Researcher: A glutamate sits on one of the target's helices, with basic side chains on one side and hydrophobic ones on the other. The target is UPF0102 protein AUK05_03195 from Candidatus Shapirobacteria, possibly just one domain of it.

Target sequence: MRIKEENFNKGRYGEKMALEYLLKKGYELIDQNYSIKIPFKGEIDLIMRDKDRLVFVEVKYKYNDRLGVPEEMIDKRKISKIKRVAEIYIVLNKPTEEKFRIDAVCILGDQIKHYQNLY

Starting 68-residue minibinder: MLFQDFSKEQRKAILKILFNAVLYYKNEYGIELTDDLYDKVQDAAYEIVDKGLDDEEAKKKIDKIVNQ

This is the structural model for those sequences.
Amino acid sequence: MRIKEENFNKGRYGEKMALEYLLKKGYELIDQNYSIKIPFKGEIDLIMRDKDRLVFVEVKYKYNDRLGVPEEMIDKRKISKIKRVAEIYIVLNKPTEEKFRIDAVCILGDQIKHYQNLY
Amino acid sequence: MLFQDFSKEQRKAILKILFNAVLYYKNEYGIELTDDLYDKVQDAAYEIVDKGLDDEEAKKKIDKIVNQ
């Protein structure tokens, strides 16, 4: 039981680090682990507010220390899928923010890199 | 054209088209739309709403995608 929870907690550790990082940058938390099942299954790791923008955040934890260009850590297909879920969120929740963007927070060991406007 | 460039009513219309196509396809074929087909339906939904296509034209565009 605890060993399985500790392995699961590595993923949540990355999300916790990303959340704390964004909070320190002055973002506000709106939701965590937002998910839908209809019309398709999809999920968003963090939904944040940056001033007047709604920010949908993908968190990536990566062991690879061969640093390529930032786009190599960010799968365009995954970003497209996040966009699908984000559009549904916007229509269903009717947020007051008029603009949104998709960001990624990539954790490479202990280092955090924040990539903005990925769509 | 970005989703956020549409009005709130246009956004609802886009999602209505998408939801109907996804549910229709699943009911008719018993499987989920592929990523490719979803993208095509999404592009069509954007075009339908952006250009104000009537119901007949909209149905034709969607049918070409979902009735393989």

Modeller: That glutamate is the target's E87. All structures and outcomes here come from computation, with no laboratory measurement behind them.

Researcher: The first round makes the replacement F19P in the binder's first helix, where F19 rests against target P39 and I88. How does it compare with the parent sequence, our best design so far?

Modeller: It is predicted to bind far worse, with no reliable pose. Proline probably disrupts the helix as well as removing a hydrophobic contact.

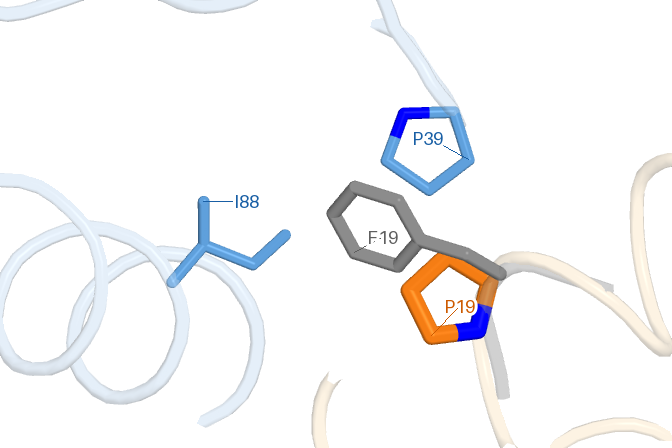
F19P overlaid on the parent's pose near target P39 and I88, with the old side chain gray, the new orange and target residues blue. Only one of the repeated predictions is pictured each time, with dashes for its possible hydrogen bonds; the text counts only contacts that most of the models share.

Researcher: Binder loop residue F3 lies against target E87, I90 and V91. What does F3H do to affinity?

Modeller: It sharply lowers predicted affinity, and the binder's placement becomes uncertain. Histidine is likely too polar for that largely hydrophobic patch.

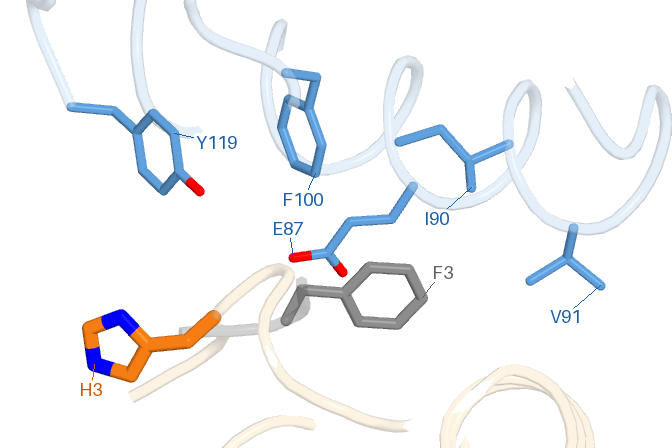
F3H overlaid on the parent's pose near target E87, I90 and V91.

Researcher: Would F3N/F19P, replacing both those phenylalanines, raise or lower binding?

Modeller: Lower it, the prediction says, again without a trustworthy pose. F19P is damaging alone, so asparagine's share is unclear.

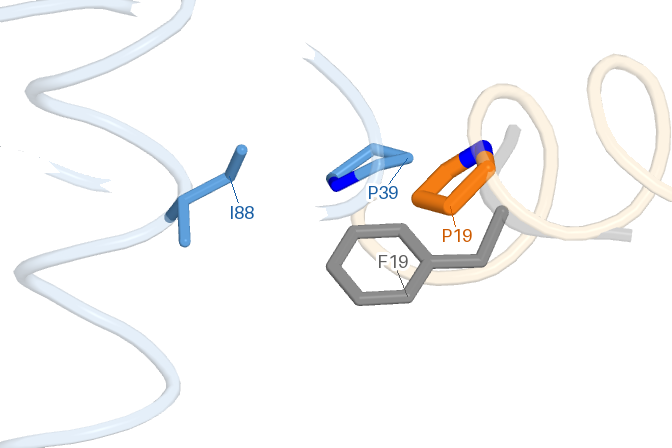
F19P from the double variant, overlaid on the parent's pose near target P39 and I88.

Researcher: Binder L15 contacts target I88 and V91, while Q42, in the second helix, hydrogen-bonds to target E87. Does L15V/Q42H outperform the parent sequence?

Modeller: Yes, by a large predicted margin, and it becomes the parent sequence. V15 keeps both contacts, and H42 both bonds to and packs against E87. Binder R11, F19 and Y46 add packing on target F100, I38 and E87, respectively. The fit may be snugger, but neither replacement can be credited alone.

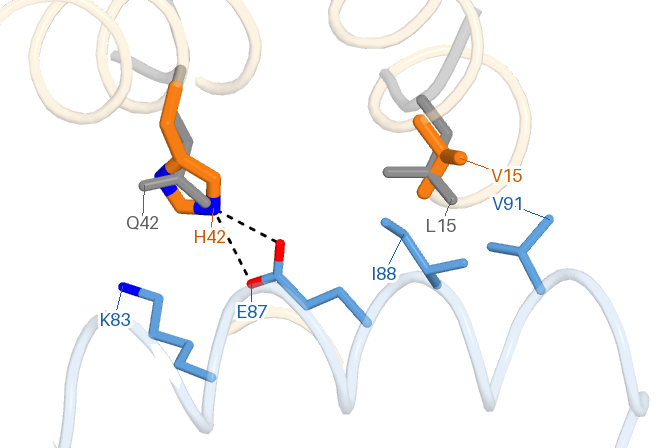
L15V/Q42H beside target K83, E87, I88 and V91.

Researcher: F19 now touches target I38, P39 and I88. Is F19Y a gain, loss or wash?

Modeller: A predicted wash, so F19 stays. Tyrosine loses I88 but keeps I38 and P39, suggesting this spot accepts either ring.

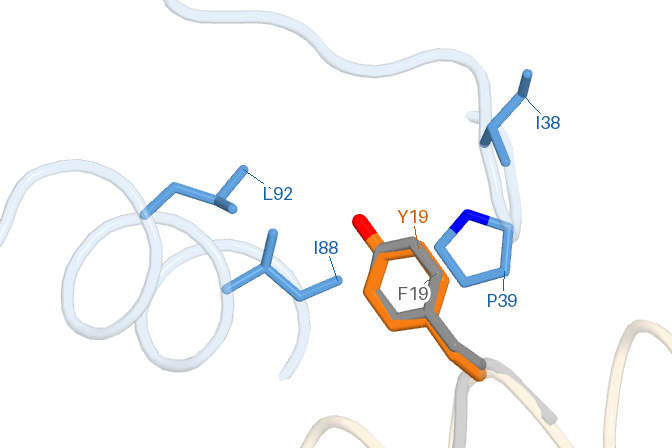
F19Y beside target I38, P39 and I88.

Researcher: Binder loop residue Q4 packs against target F100 and hydrogen-bonds to its backbone. How does Q4M compare?

Modeller: It binds far worse in the prediction. Methionine finds no stable contact and the binder shifts, pulling F3 off target I90 and V91, and R11 off F100. Glutamine's hydrogen bond probably pins the loop in place.

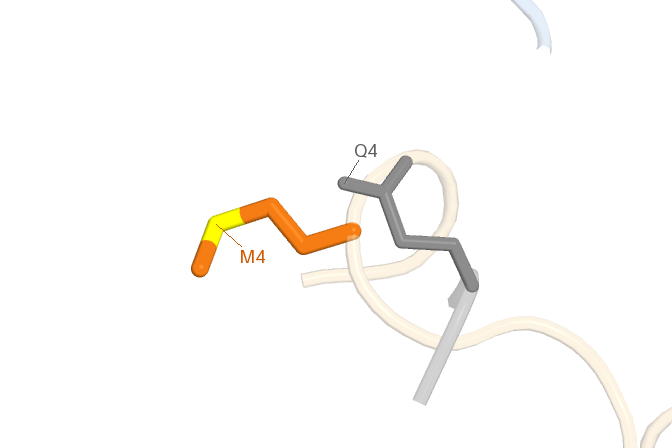
Q4M with the old binder overlaid on the new pose, and no target residue near enough to draw.

Researcher: What does F3Y, adding a hydroxyl to the ring on target E87, I90 and V91, do to affinity?

Modeller: Predicted affinity drops steeply. Tyrosine bonds to E87's backbone but loses V91, while binder R11 leaves target F100 and F19 leaves I88. Satisfying the hydroxyl may displace the ring, which fits histidine's poor showing here.

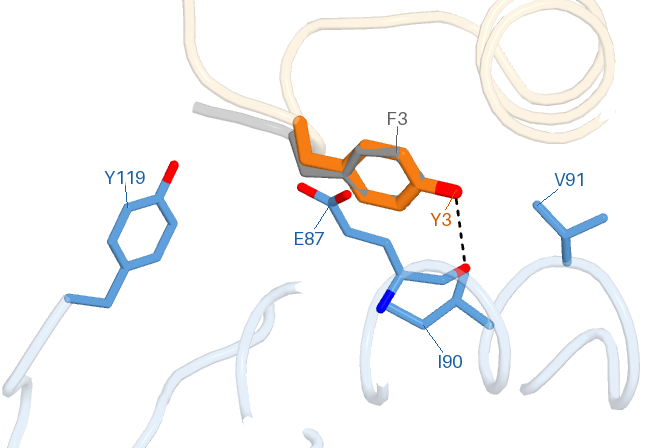
F3Y beside target E87, I90 and V91.

Researcher: D63, in the binder's third helix, has no lasting target contact. Would D63E raise or lower binding?

Modeller: It is expected to raise it, and joins the parent sequence. E63 also stays clear of the target, and binder Y46 loses its packing on target E87, so contacts don't explain this. Glutamate's greater helix propensity might help.

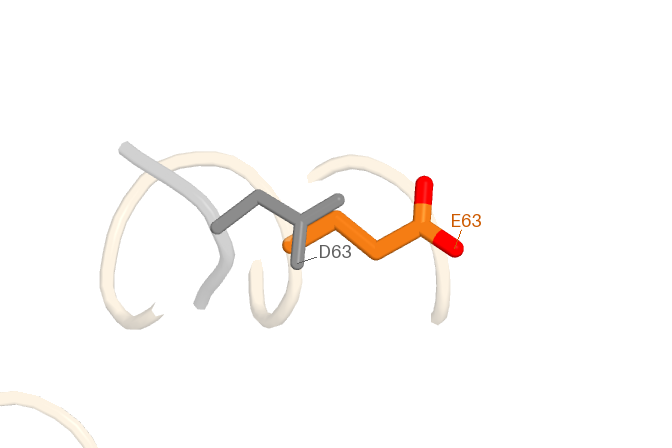
D63E, with no target residue near enough to draw.

Researcher: Y46, in the binder's second helix, still hydrogen-bonds to target E87. Does Y46K outperform the parent sequence?

Modeller: No, it is predicted to underperform badly. Despite the complementary charge, lysine makes no persistent contact. Some packing appears elsewhere, but F3 loses target I90 and V91. Tyrosine's rigid reach probably matters more than charge.

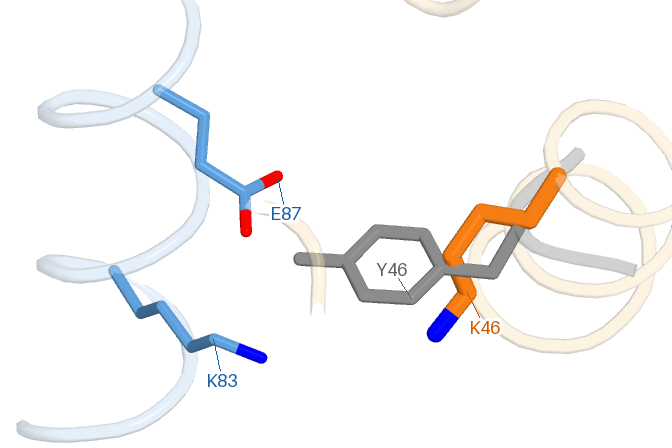
Y46K beside target K83 and E87.

Researcher: Binder Y38, in the same helix, leans on target F40 and R84. Y38L: gain, loss or wash?

Modeller: A predicted gain, carried into the parent sequence. Leucine keeps both contacts. Binder V15 adds packing on target E87 and I88, and H42 on K83, though F3 loses V91. Removing the bulky ring may let the helices settle closer.

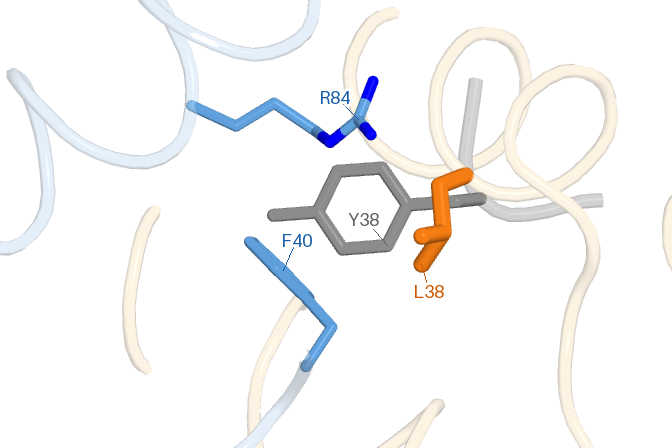
Y38L beside target F40 and R84.

Researcher: Binder D35 forms salt bridges with target K81 and R84. How does D35T compare?

Modeller: It is predicted to bind comparably, so D35 stays. Threonine only grazes target R77 and R84, while binder Q4 gains target K99 and L23 gains P39. Those may compensate, or the bridges may contribute little.

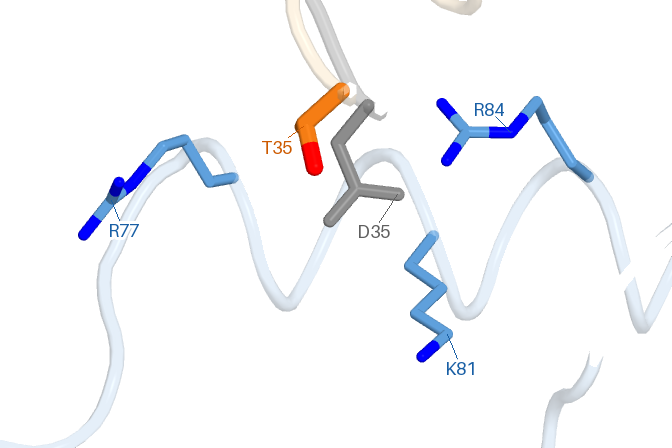
D35T beside target R77, K81 and R84.

Researcher: And what does D35S, at those same bridges, do to affinity?

Modeller: Nothing meaningful in the prediction, and it isn't kept. Serine just brushes target K81 and R84, with no new contacts elsewhere, so the bridges look dispensable.

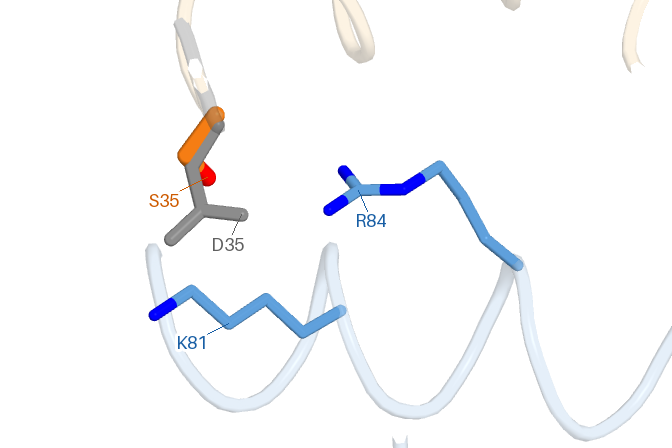
D35S beside target K81 and R84.

Researcher: L38 sits against target F40 and R84. Would L38K raise or lower binding?

Modeller: Neither is expected, so leucine stays. Lysine keeps both contacts, presumably through its aliphatic stem. Its charge lies near R84's, perhaps offset by binder V22 reaching target F40, and L23 reaching I38 and P39.

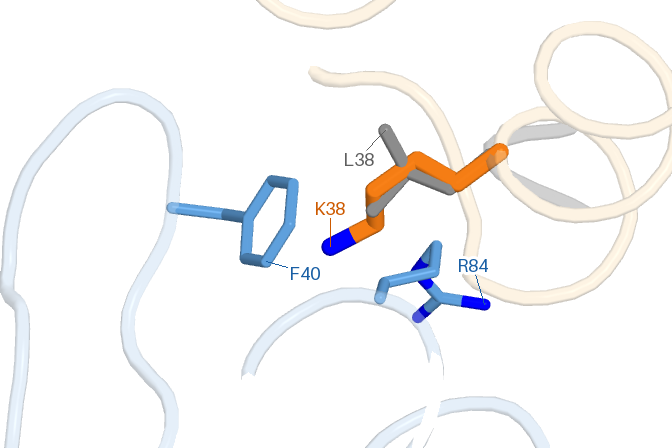
L38K beside target F40 and R84.

Researcher: L38V/H42Y changes that leucine and the histidine that lies on target K83 and R84 and bonds to E87. Does it outperform the parent sequence?

Modeller: No, predicted binding is far weaker. Both new residues keep those contacts, but the pose moves: binder Q4 loses target F100, and F3 trades I90 for K83 and I102. Dislodging that loop is the likely cost.

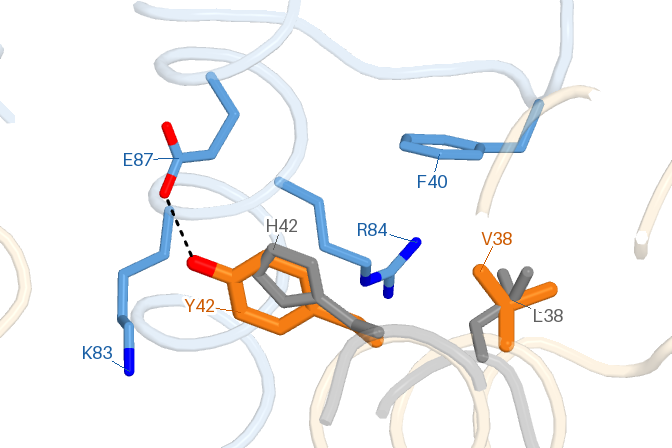
L38V/H42Y beside target F40, K83, R84 and E87.

Researcher: L23, in the binder's first helix, only skims target I38. L23I: gain, loss or wash?

Modeller: A computed wash, and not kept. Isoleucine makes no regular contact, so the position seems peripheral.

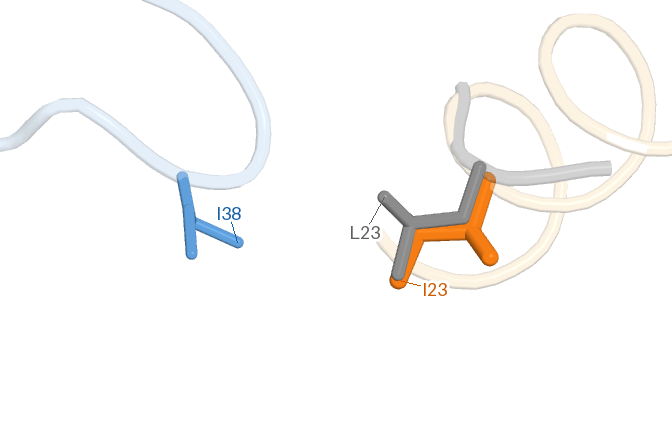
L23I beside target I38.

Researcher: How does L38V alone compare, at the contact with target F40 and R84?

Modeller: Predicted binding is comparable, and leucine stays. Valine holds both contacts, and binder L23 picks up target P39. That points to H42Y in the double variant's loss, perhaps because tyrosine is too large there.

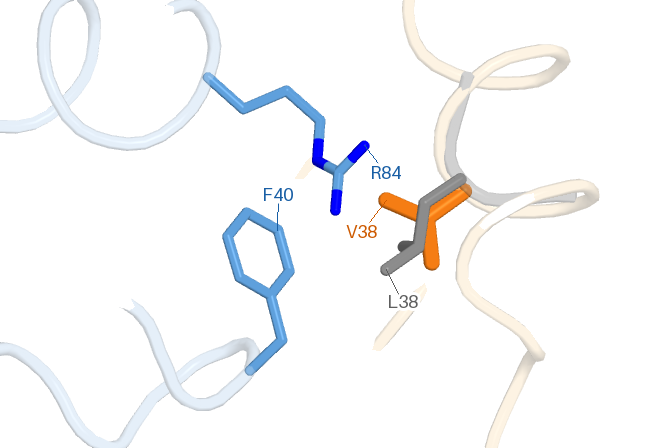
L38V beside target F40 and R84.

Researcher: Y46 currently bonds to and packs against target E87. What does Y46E do to affinity?

Modeller: It greatly lowers predicted affinity. Glutamate forms a salt bridge with target K83 but puts negative charge beside E87. With either charge faring poorly, losing tyrosine's bond to E87 is the likely common cause.

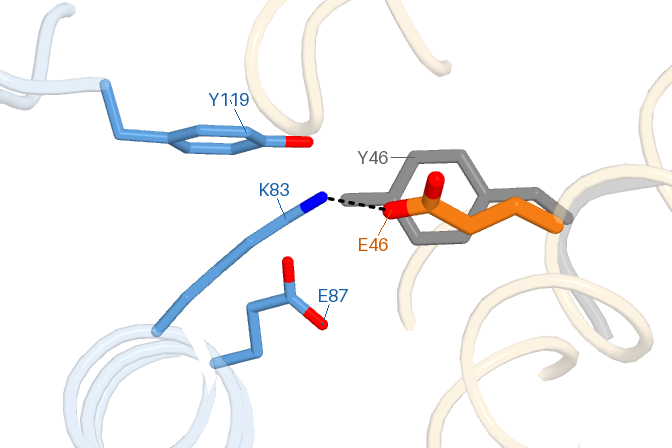
Y46E beside target K83, E87 and Y119.

Researcher: Binder V15 contacts target E87, I88 and V91, and D39 forms a salt bridge with target R84. Would V15H/D39L raise or lower binding?

Modeller: Lower it substantially, by prediction. H15 keeps only I88 and V91, and L39 lies against target S80 and R84. Binder D43 now bridges to R84 while D35 lets go, and R11 and F19 lose target F100 and I88. A polar ring on hydrophobic surface or the lost charge could be responsible; the two aren't separated.

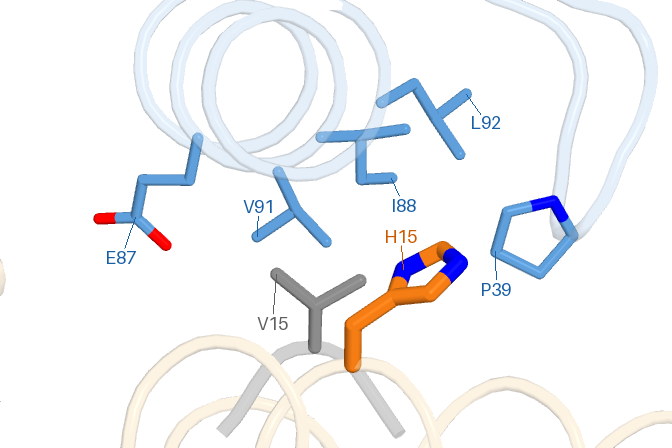
V15H, from V15H/D39L, beside target E87, I88 and V91.

Researcher: Binder loop residue L2 touches target Y119. Does L2K outperform the parent sequence?

Modeller: No, they are predicted to perform alike, so L2 stays. Lysine drops the contact, which apparently contributes little.

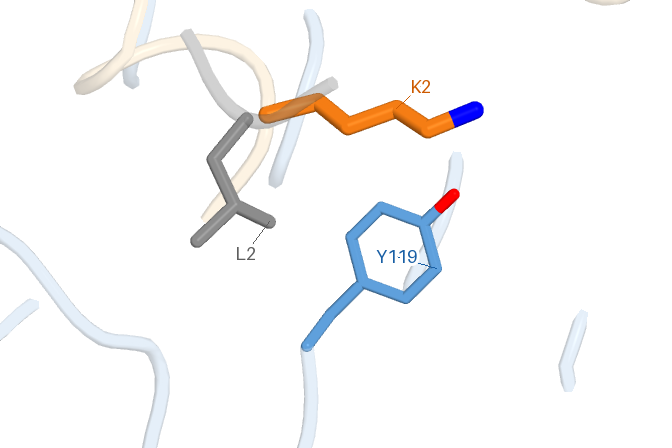
L2K beside target Y119.

Researcher: Which design is best overall?

Modeller: The one carrying L15V/Y38L/Q42H/D63E, predicted to bind far better than the start, with a confidently modelled interface.

Final sequence: MLFQDFSKEQRKAIVKILFNAVLYYKNEYGIELTDDLLDKVHDAAYEIVDKGLDDEEAKKKIEKIVNQ

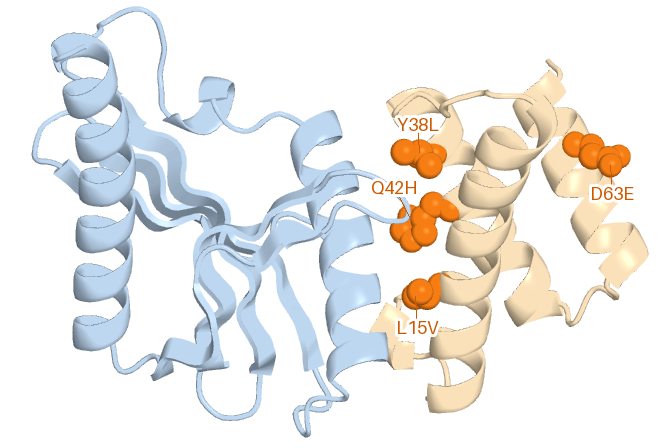
The final complex, with the target pale blue, the binder pale orange and side chains changed from the start as orange spheres.

Researcher: So what does this target want from a binder?

Modeller: The predictions favor neutral hydrogen-bond donors around target E87: histidine at binder position 42 and tyrosine at 46. The binder's opening loop needs phenylalanine at 3, against target I90, and glutamine at 4, bonding to the backbone of target F100. Target I88, V91, I38 and P39 suit hydrophobic cover, supplied by valine at 15 and phenylalanine or tyrosine at 19. Against target F40 and R84, leucine at 38 is favored over tyrosine, with valine or lysine tolerated. Glutamate at 63 helps without touching the target, while positions 2, 23 and 35 look forgiving.

The predictions argue against polar rings at 3, methionine at 4, proline at 19, either charge at 46, the V15H/D39L pair and probably tyrosine at 42. A new hydrogen bond or salt bridge is a poor trade if it costs the contacts at 3 or 46.